# A Minibinder Against tRNA Delta-Isopentenylpyrophosphate Transferase

The target was tRNA delta-isopentenylpyrophosphate transferase from Methylobacteriaceae.

Target sequence: MTAAAKIKEVLERYGETYDARKGGTVWEVQGTPVISHKCLERVAAKAGIAFEKPTILRAERDEAVIMVAGSLDKRSEWSIGEALVNVNYRVSGKQAAYVYAMAEKRGKDRVILKLVELHGLAYSEEEADEFKKAGRQQDDTVDPDVAANEFIASCKKRIADAPDTATLAGWWNTDERRQAFRDFDLNDDECRELQQLVTARVEALKPRAVS

Starting binder sequence: SEELEEYKKRYEKLVEDLKIILKNDVFSLESIADFIFINLNKIAGYLNKEIKDRLIELVREAQEENKDKDEEVQEELEKLIEIIEDIYERKKKQ

This is the structural model for those sequences.
């Protein structure tokens, strides 16, 4: 039996339709089936999965680790959901509070998949969205890519205009600068380019030995 | 081949930048760790024992150049070595 056939069987058992259209219940990311979070919640409700009160294992401003446990008939399952700002779930600093909700959703969806015997065959939307849809933050009034590019340009100007290494170091080594890179959701190539420019500027600002 | 030459360029750039970063007291060790994580991810598909050994050698040279500094500096440089080793071992198992 194919993974798609098994997923369809389970969804239909709980009153859901296997719908691979955009905005549907199942799609693929890199060849792996992904099930929407809302579909999994409806499956859980229809199956009668009982969730226990979640256990918060770590609670920080920018990180949440939550254990979720549930049961179906005589079977019990548990899982840990994790969410970290700009590591495995990209959330702006202003939206860091959503980290708890995302951690809980990831844990809950994994428990559902285990109890309906789809674990290892499919991922939840919350797990896959991290790799494809969890890019730059959206703001209805500002295109996030334009904002990030403007921020990068301002960083490049700051580096080029730095009068000495102390001024540059006083900015580069700060937590505020690191947080700004996370807030604008800079990717690894963008971070690397700025790192290289800082390195080159430090070398250019070195005093000549003759002087 | 073209792939081999691109790989060599990325490696040479990484080595040059790391030498500058390790010899400059302008960069905090946290900033150096950021540099290593980002750049090793870029070359992880090409990371071999010779590259790993060369990167570790550069960190060991920095340890020797700073042997009179306090123990915390030495411990942090040793952590950078552990990071490089861990990345290499994970890549080797793929």

All structures and binding outcomes described here were predicted by computation, and none was measured.

## Step 1: Phe27Met

Binder Phe27, in the loop between the first two helices, was replaced by a flexible methionine. Its partners were unknown, because the starting design could not be placed reliably on the target. The Phe27Met variant probably bound less strongly, according to the prediction, and was dropped. Its placement was also uncertain, so no contact explained the decline.

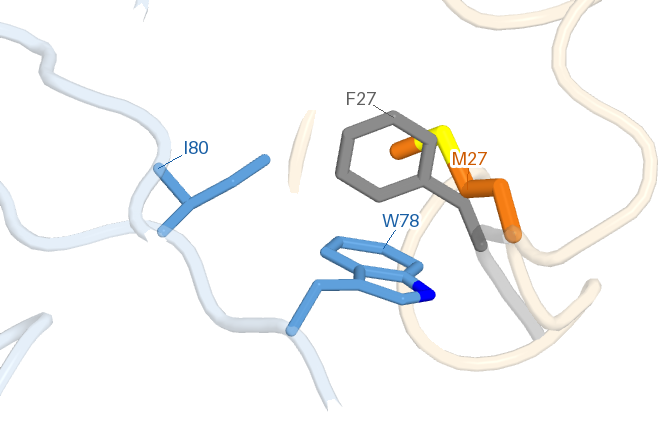
Phe27Met with target Trp78 and Ile80, the old binder laid onto the new pose; close-ups show the old side chain in gray, the new in orange and target residues in blue. Dashes in these pictures mark polar contacts in a single prediction; only those that persist from model to model count as bonds in the text.

## Step 2: Asp17Glu + Phe27Leu + Ser31Arg

These replacements lengthened an acid in binder helix 1, removed the loop's aromatic ring and added a positive charge to helix 2. None of the old residues had an assignable partner. Computed against the parent sequence, the combination was negative for binding and was discarded. The complex remained ill defined, and no single replacement could be blamed.

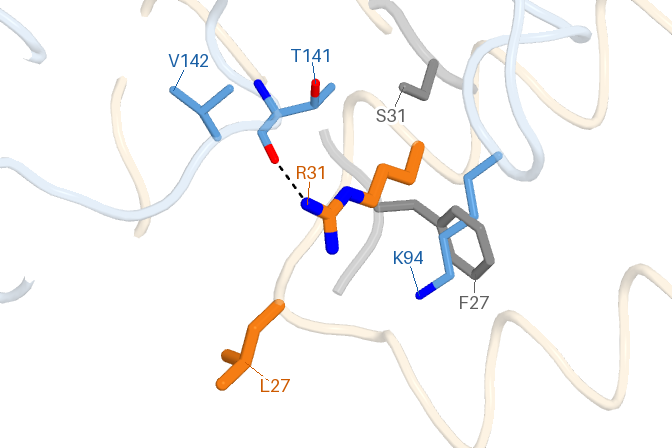
Ser31Arg and Phe27Leu with target Lys94, Thr141 and Val142, the old binder laid onto the new pose.

## Step 3: Ile21Leu

Ile21, in binder helix 1 and likewise without known partners, was exchanged for its isomer. When Ile21Leu was introduced, predicted binding improved, and the variant became the parent sequence. A defined complex emerged, with Leu21 resting against target Thr199. Leucine branches farther from the backbone and suits helices better, which may have helped this segment settle.

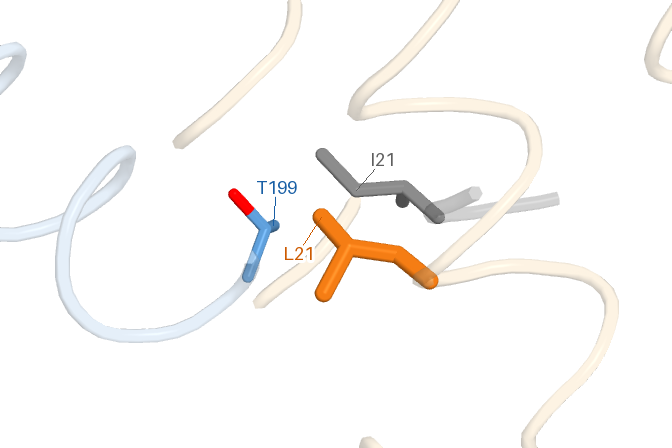
Ile21Leu with target Thr199.

## Step 4: Ile38Tyr

Ile38, in binder helix 2, lay against target Asp188. Carrying Ile38Tyr, the binder was impaired in predicted binding, and isoleucine was kept. The variant had no dependable placement, suggesting that the larger ring was hard to accommodate in this sequence background.

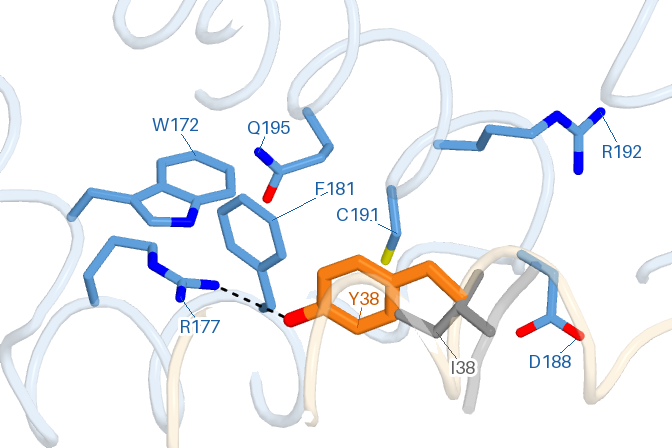
Ile38Tyr with target Trp172, Arg177, Phe181, Asp188, Cys191, Arg192 and Gln195.

## Step 5: Ser28His

Binder loop residue Ser28 sat against target Asn173, hydrogen bonding to it through both backbone and side chain. It appeared from the calculation that Ser28His left affinity far lower, and it was rejected. The complex lost its definition. An imidazole ring probably could not reproduce the close fit of the small hydroxyl.

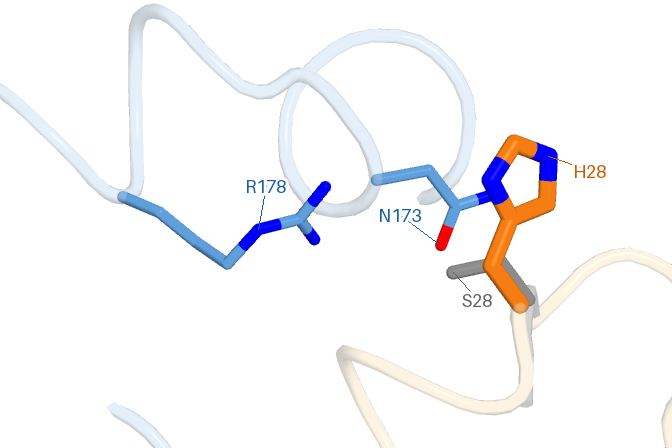
Ser28His with target Asn173 and Arg178, the variant laid onto the earlier pose.

## Step 6: Lys42Arg

Lys42, in binder helix 2, formed a salt bridge with target Asp189 and leaned on the like-charged Arg192. The Lys42Arg variant was predicted to bind more avidly than the parent sequence and succeeded it. The binder shifted, and Arg42 stayed against Arg192 without the salt bridge. Guanidinium groups can stack despite their charge, but these contacts did not clearly explain the gain.

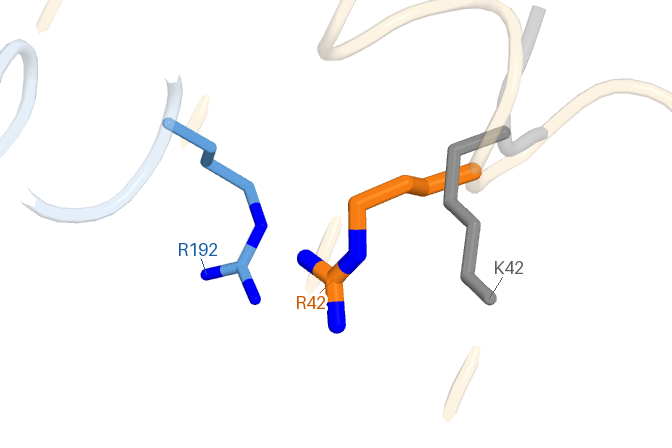
Lys42Arg with target Arg192, the old binder laid onto the new pose.

## Step 7: Glu30Met

Glu30, early in binder helix 2, only grazed target Arg178. The Glu30Met variant probably bound much less strongly, by the prediction, and was set aside. No reliable complex formed. Even with little direct contact, a negative charge beside the arginine may have helped orient the binder.

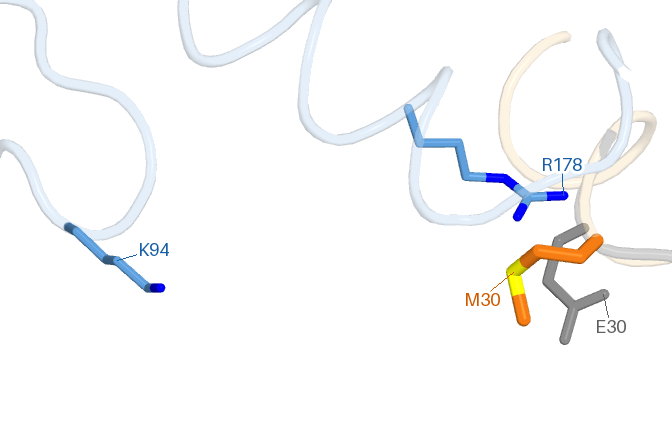
Glu30Met with target Lys94 and Arg178.

## Step 8: Ile20Glu + Leu21Gln + Phe37Tyr

In binder helix 1, Ile20 lay against target Thr199, Val202 and Glu203, and Leu21 against Thr199. Phe37, in helix 2, had no lasting partner. Computed against the parent sequence, this set was strongly negative for binding and was not retained. The binder's position became uncertain. Making neighboring hydrophobic contacts polar was a plausible cause, although the individual effects could not be separated.

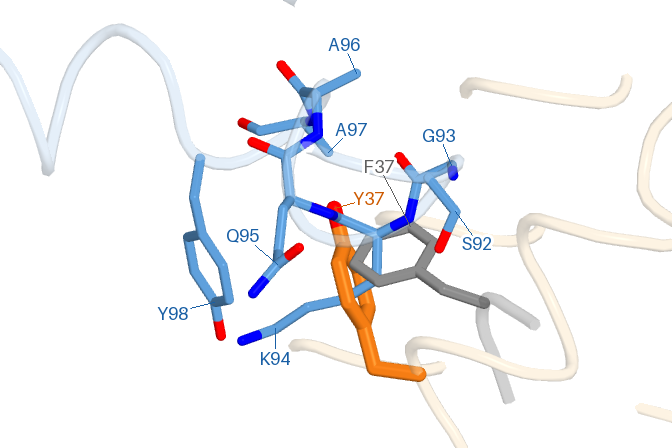
Phe37Tyr with target Ser92, Gly93, Lys94, Gln95, Ala96, Ala97 and Tyr98, the variant laid onto the earlier pose.

## Step 9: Phe37Glu

Binder Phe37, still without a consistent target contact, was replaced by an acid. When Phe37Glu was introduced, predicted binding improved greatly, giving a new parent sequence. Glu37 had no steady partner either, but the binder moved: its Asn39 gained a hydrogen bond to target Arg192, and its Arg42 a salt bridge with Asp189. The benefit was presumably indirect, perhaps because removing an unused hydrophobic ring disfavored competing orientations.

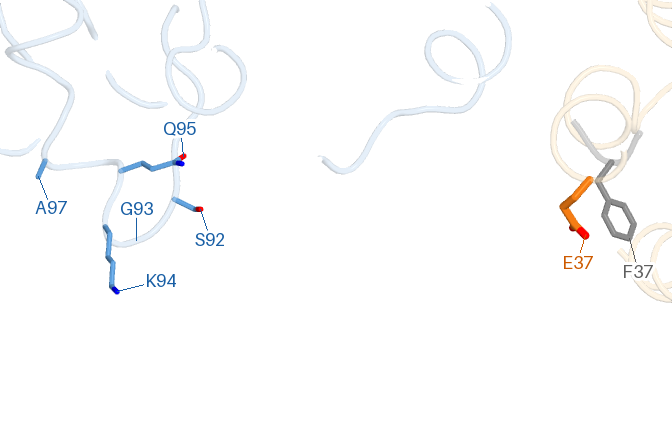
Phe37Glu with target Ser92, Gly93, Lys94, Gln95 and Ala97.

## Step 10: Glu65Leu

Glu65 lay in binder helix 3, away from the target. Carrying Glu65Leu, the binder was impaired in computed binding, so glutamate stayed. Leu65 made no lasting contact, while binder Phe27 and Ile38 gained packing against target Thr165 and Gln195, respectively. These additions did not account for the decline.

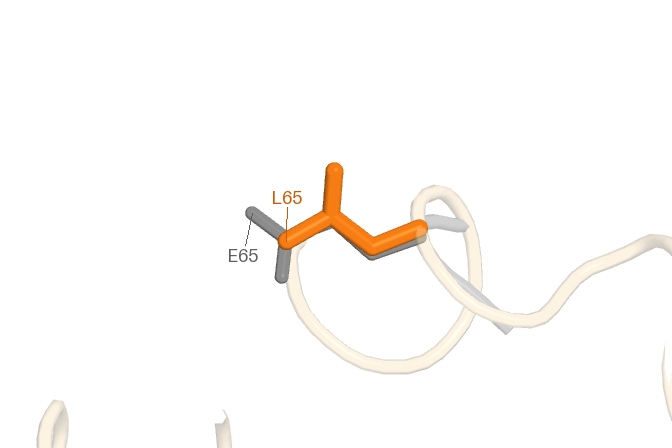
Glu65Leu, with no target residue close enough to draw.

## Step 11: Leu29Tyr

Leu29, at the start of binder helix 2, did not regularly touch the target. The calculation suggested that Leu29Tyr left affinity lower, and it was abandoned. Tyr29 also found no partner, so the cause may have lain within the binder's own packing.

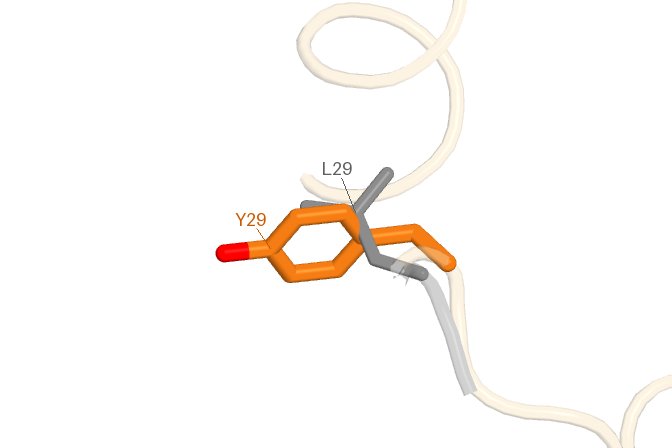
Leu29Tyr, with no target residue close enough to draw.

## Step 12: Ile20Glu

This replacement was now made alone, with binder Ile20 still resting on target Thr199, Val202 and Glu203. The Ile20Glu variant was predicted to bind less avidly than the parent sequence and was rejected. Glu20 lost that packing and lay near the like-charged Glu203. Binder Val26 gained contact with Val202, but binder Lys13 parted from target Gln196, and binder Asp17 from Thr199. Repulsion and lost hydrophobic contact probably loosened helix 1.

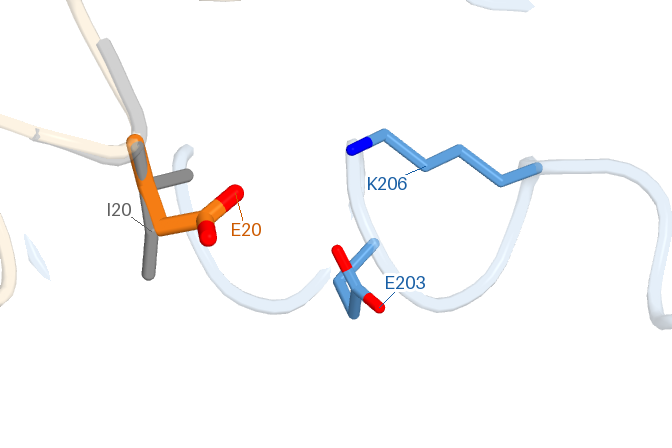
Ile20Glu with target Glu203 and Lys206, the old binder laid onto the new pose.

## Step 13: Leu21Gln + Ile38Tyr + Asn39Arg

Binder Leu21 touched target Thr199, and binder Ile38 touched Asp188 and Cys191. Asn39, also in binder helix 2, lay against target Arg192 and hydrogen bonded to it and to Gln195. The combined variant probably bound more strongly, as modelled, and became the parent sequence.

The binder shifted again. Gln21 hydrogen bonded to target Gln195. Tyr38 lay against target Arg182 and Cys191 and hydrogen bonded to the backbone of Phe181 and Leu186. Arg39 rested on Cys191 and formed a salt bridge with Asp188, despite the nearby Arg192. Binder Arg10 gained salt bridges with target Asp188 and Asp189, binder Lys13 moved from Gln196 to Arg192, and binder Asp17 released Thr199.

The new polar network probably outweighed the losses, but no replacement could be credited alone. Ile38Tyr had been unfavorable in step 4, and Leu21Gln was part of the unfavorable set in step 8, so their value may have depended on the surrounding sequence.

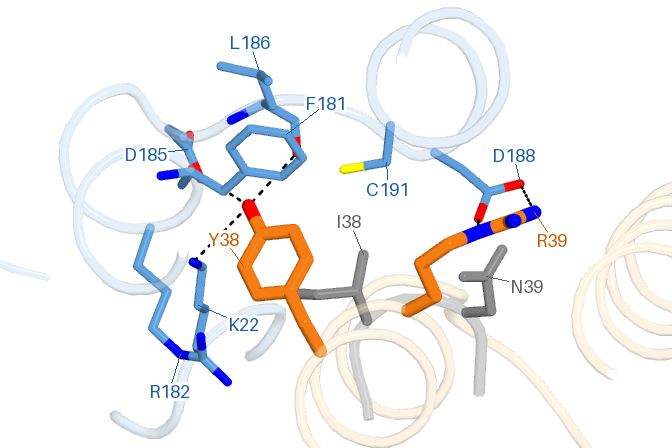
Ile38Tyr and Asn39Arg with target Lys22, Phe181, Arg182, Asp185, Leu186, Asp188 and Cys191, the old binder laid onto the new pose.

## Step 14: Lys13Arg + Phe27Trp + Ser31Met

Binder Lys13 rested on target Arg192, and binder Phe27 on Trp172 and Val198. Binder Ser31 hydrogen bonded to target Asn173 and Arg178. Computed against the parent sequence, the combination was strongly negative for binding and was discarded. The variant could not be placed with confidence. Crowding by the larger side chains or loss of the serine hydroxyl could have been responsible.

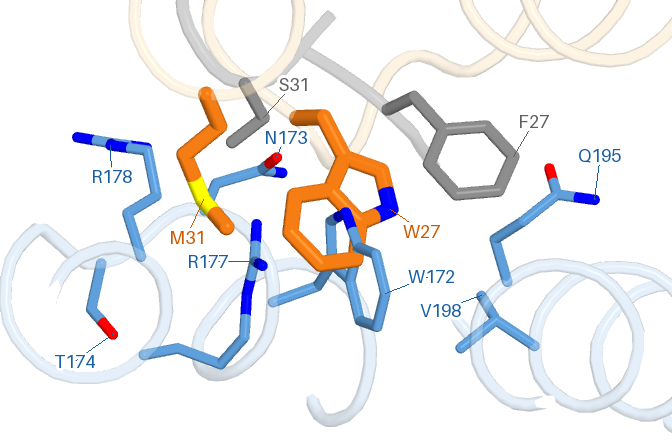
Phe27Trp and Ser31Met with target Trp172, Asn173, Thr174, Arg177, Arg178, Gln195 and Val198, the variant laid onto the earlier pose.

## Step 15: Lys13Asn

Lys13, in binder helix 1, lay along target Arg192. When Lys13Asn was introduced, predicted binding declined, and lysine was retained. Asn13 kept the contact and added a hydrogen bond, but binder Arg10 lost its salt bridge with target Asp189, and binder Ile43 left Asp188. The local gain apparently did not repay those losses.

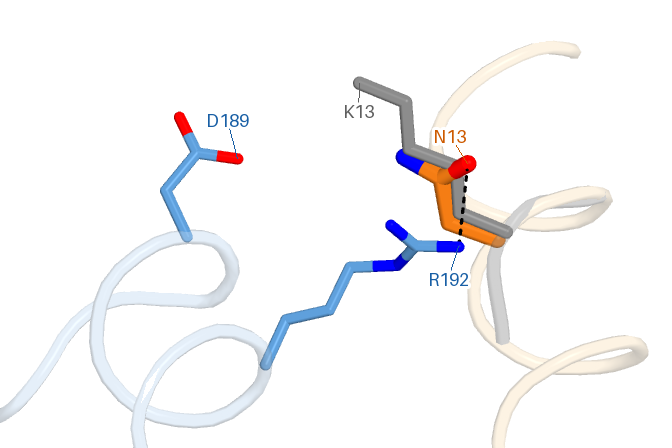
Lys13Asn with target Asp189 and Arg192.

## Step 16: Glu30Tyr

Binder Glu30 now lay against target Arg178 in a salt bridge, although it was also near the acidic Asp175. Carrying Glu30Tyr, the binder was severely impaired in predicted binding, and the replacement was dropped. As with methionine, no well-defined complex remained, suggesting that the carboxylate mattered more than bulk.

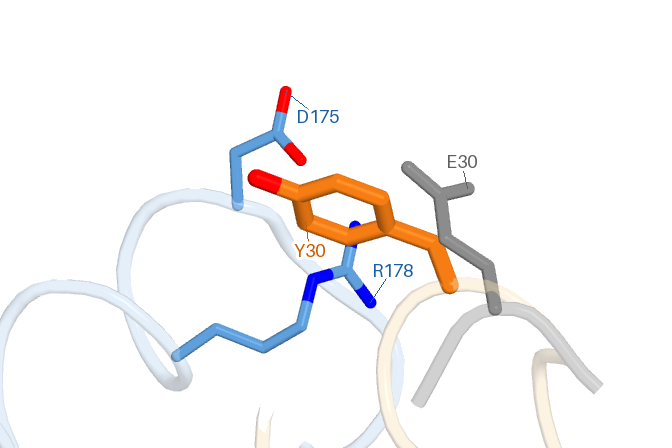
Glu30Tyr with target Asp175 and Arg178, the variant laid onto the earlier pose.

## The resulting design

The best design came from step 13 and differed from the start by Ile21Gln + Phe37Glu + Ile38Tyr + Asn39Arg + Lys42Arg. It was predicted to bind far better than the starting sequence, with a confidently modelled interface.

Final binder sequence: SEELEEYKKRYEKLVEDLKIQLKNDVFSLESIADFIEYRLNRIAGYLNKEIKDRLIELVREAQEENKDKDEEVQEELEKLIEIIEDIYERKKKQ

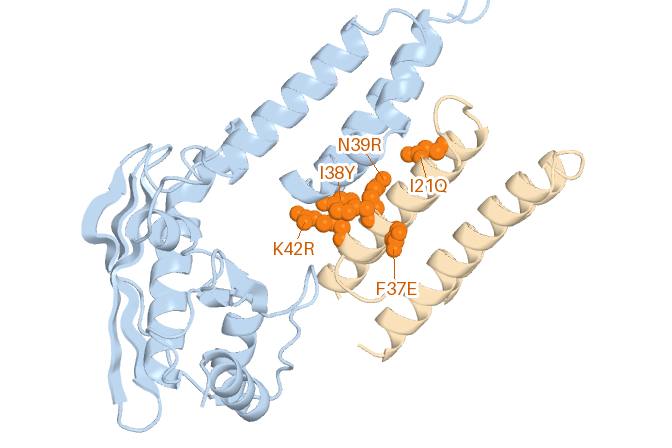
The final complex, with the target in pale blue, the binder in pale orange and the side chains that differ from the start as orange spheres.

## What the target wants from a binder

The predictions favored a binder that met the largely helical target surface from Thr165 to Val202 with a hydrophobic loop and complementary charges. Binder Val26 covered target Thr165, Leu168, Ala169, Val198 and Val202, while Phe27 covered Trp172 and Val198. Beside them, small hydroxyl side chains suited binder positions 28 and 31, both bonding to target Asn173 and the latter also to Arg178.

Acids at binder positions 30 and 34 paired with target Arg178 and Arg182, respectively, and those at 16 and 17 with Arg192. Arginines at binder positions 10, 39 and 42 engaged the acidic patch of target Asp185, Asp188 and Asp189. Binder Phe35 packed against target Cys191 and Gln195. Tyr38, reaching the target backbone, and Gln21, bonding to Gln195, were favored when introduced together with Arg39. Away from direct contact, glutamate was preferred to phenylalanine at binder position 37.

The predictions disfavored a bulky ring at binder position 28, loss of the acid at 30, an acid at 20 near target Glu203, and asparagine in place of Lys13. Tyrosine at 29 and leucine at 65 were also unfavorable, although neither steadily touched the target.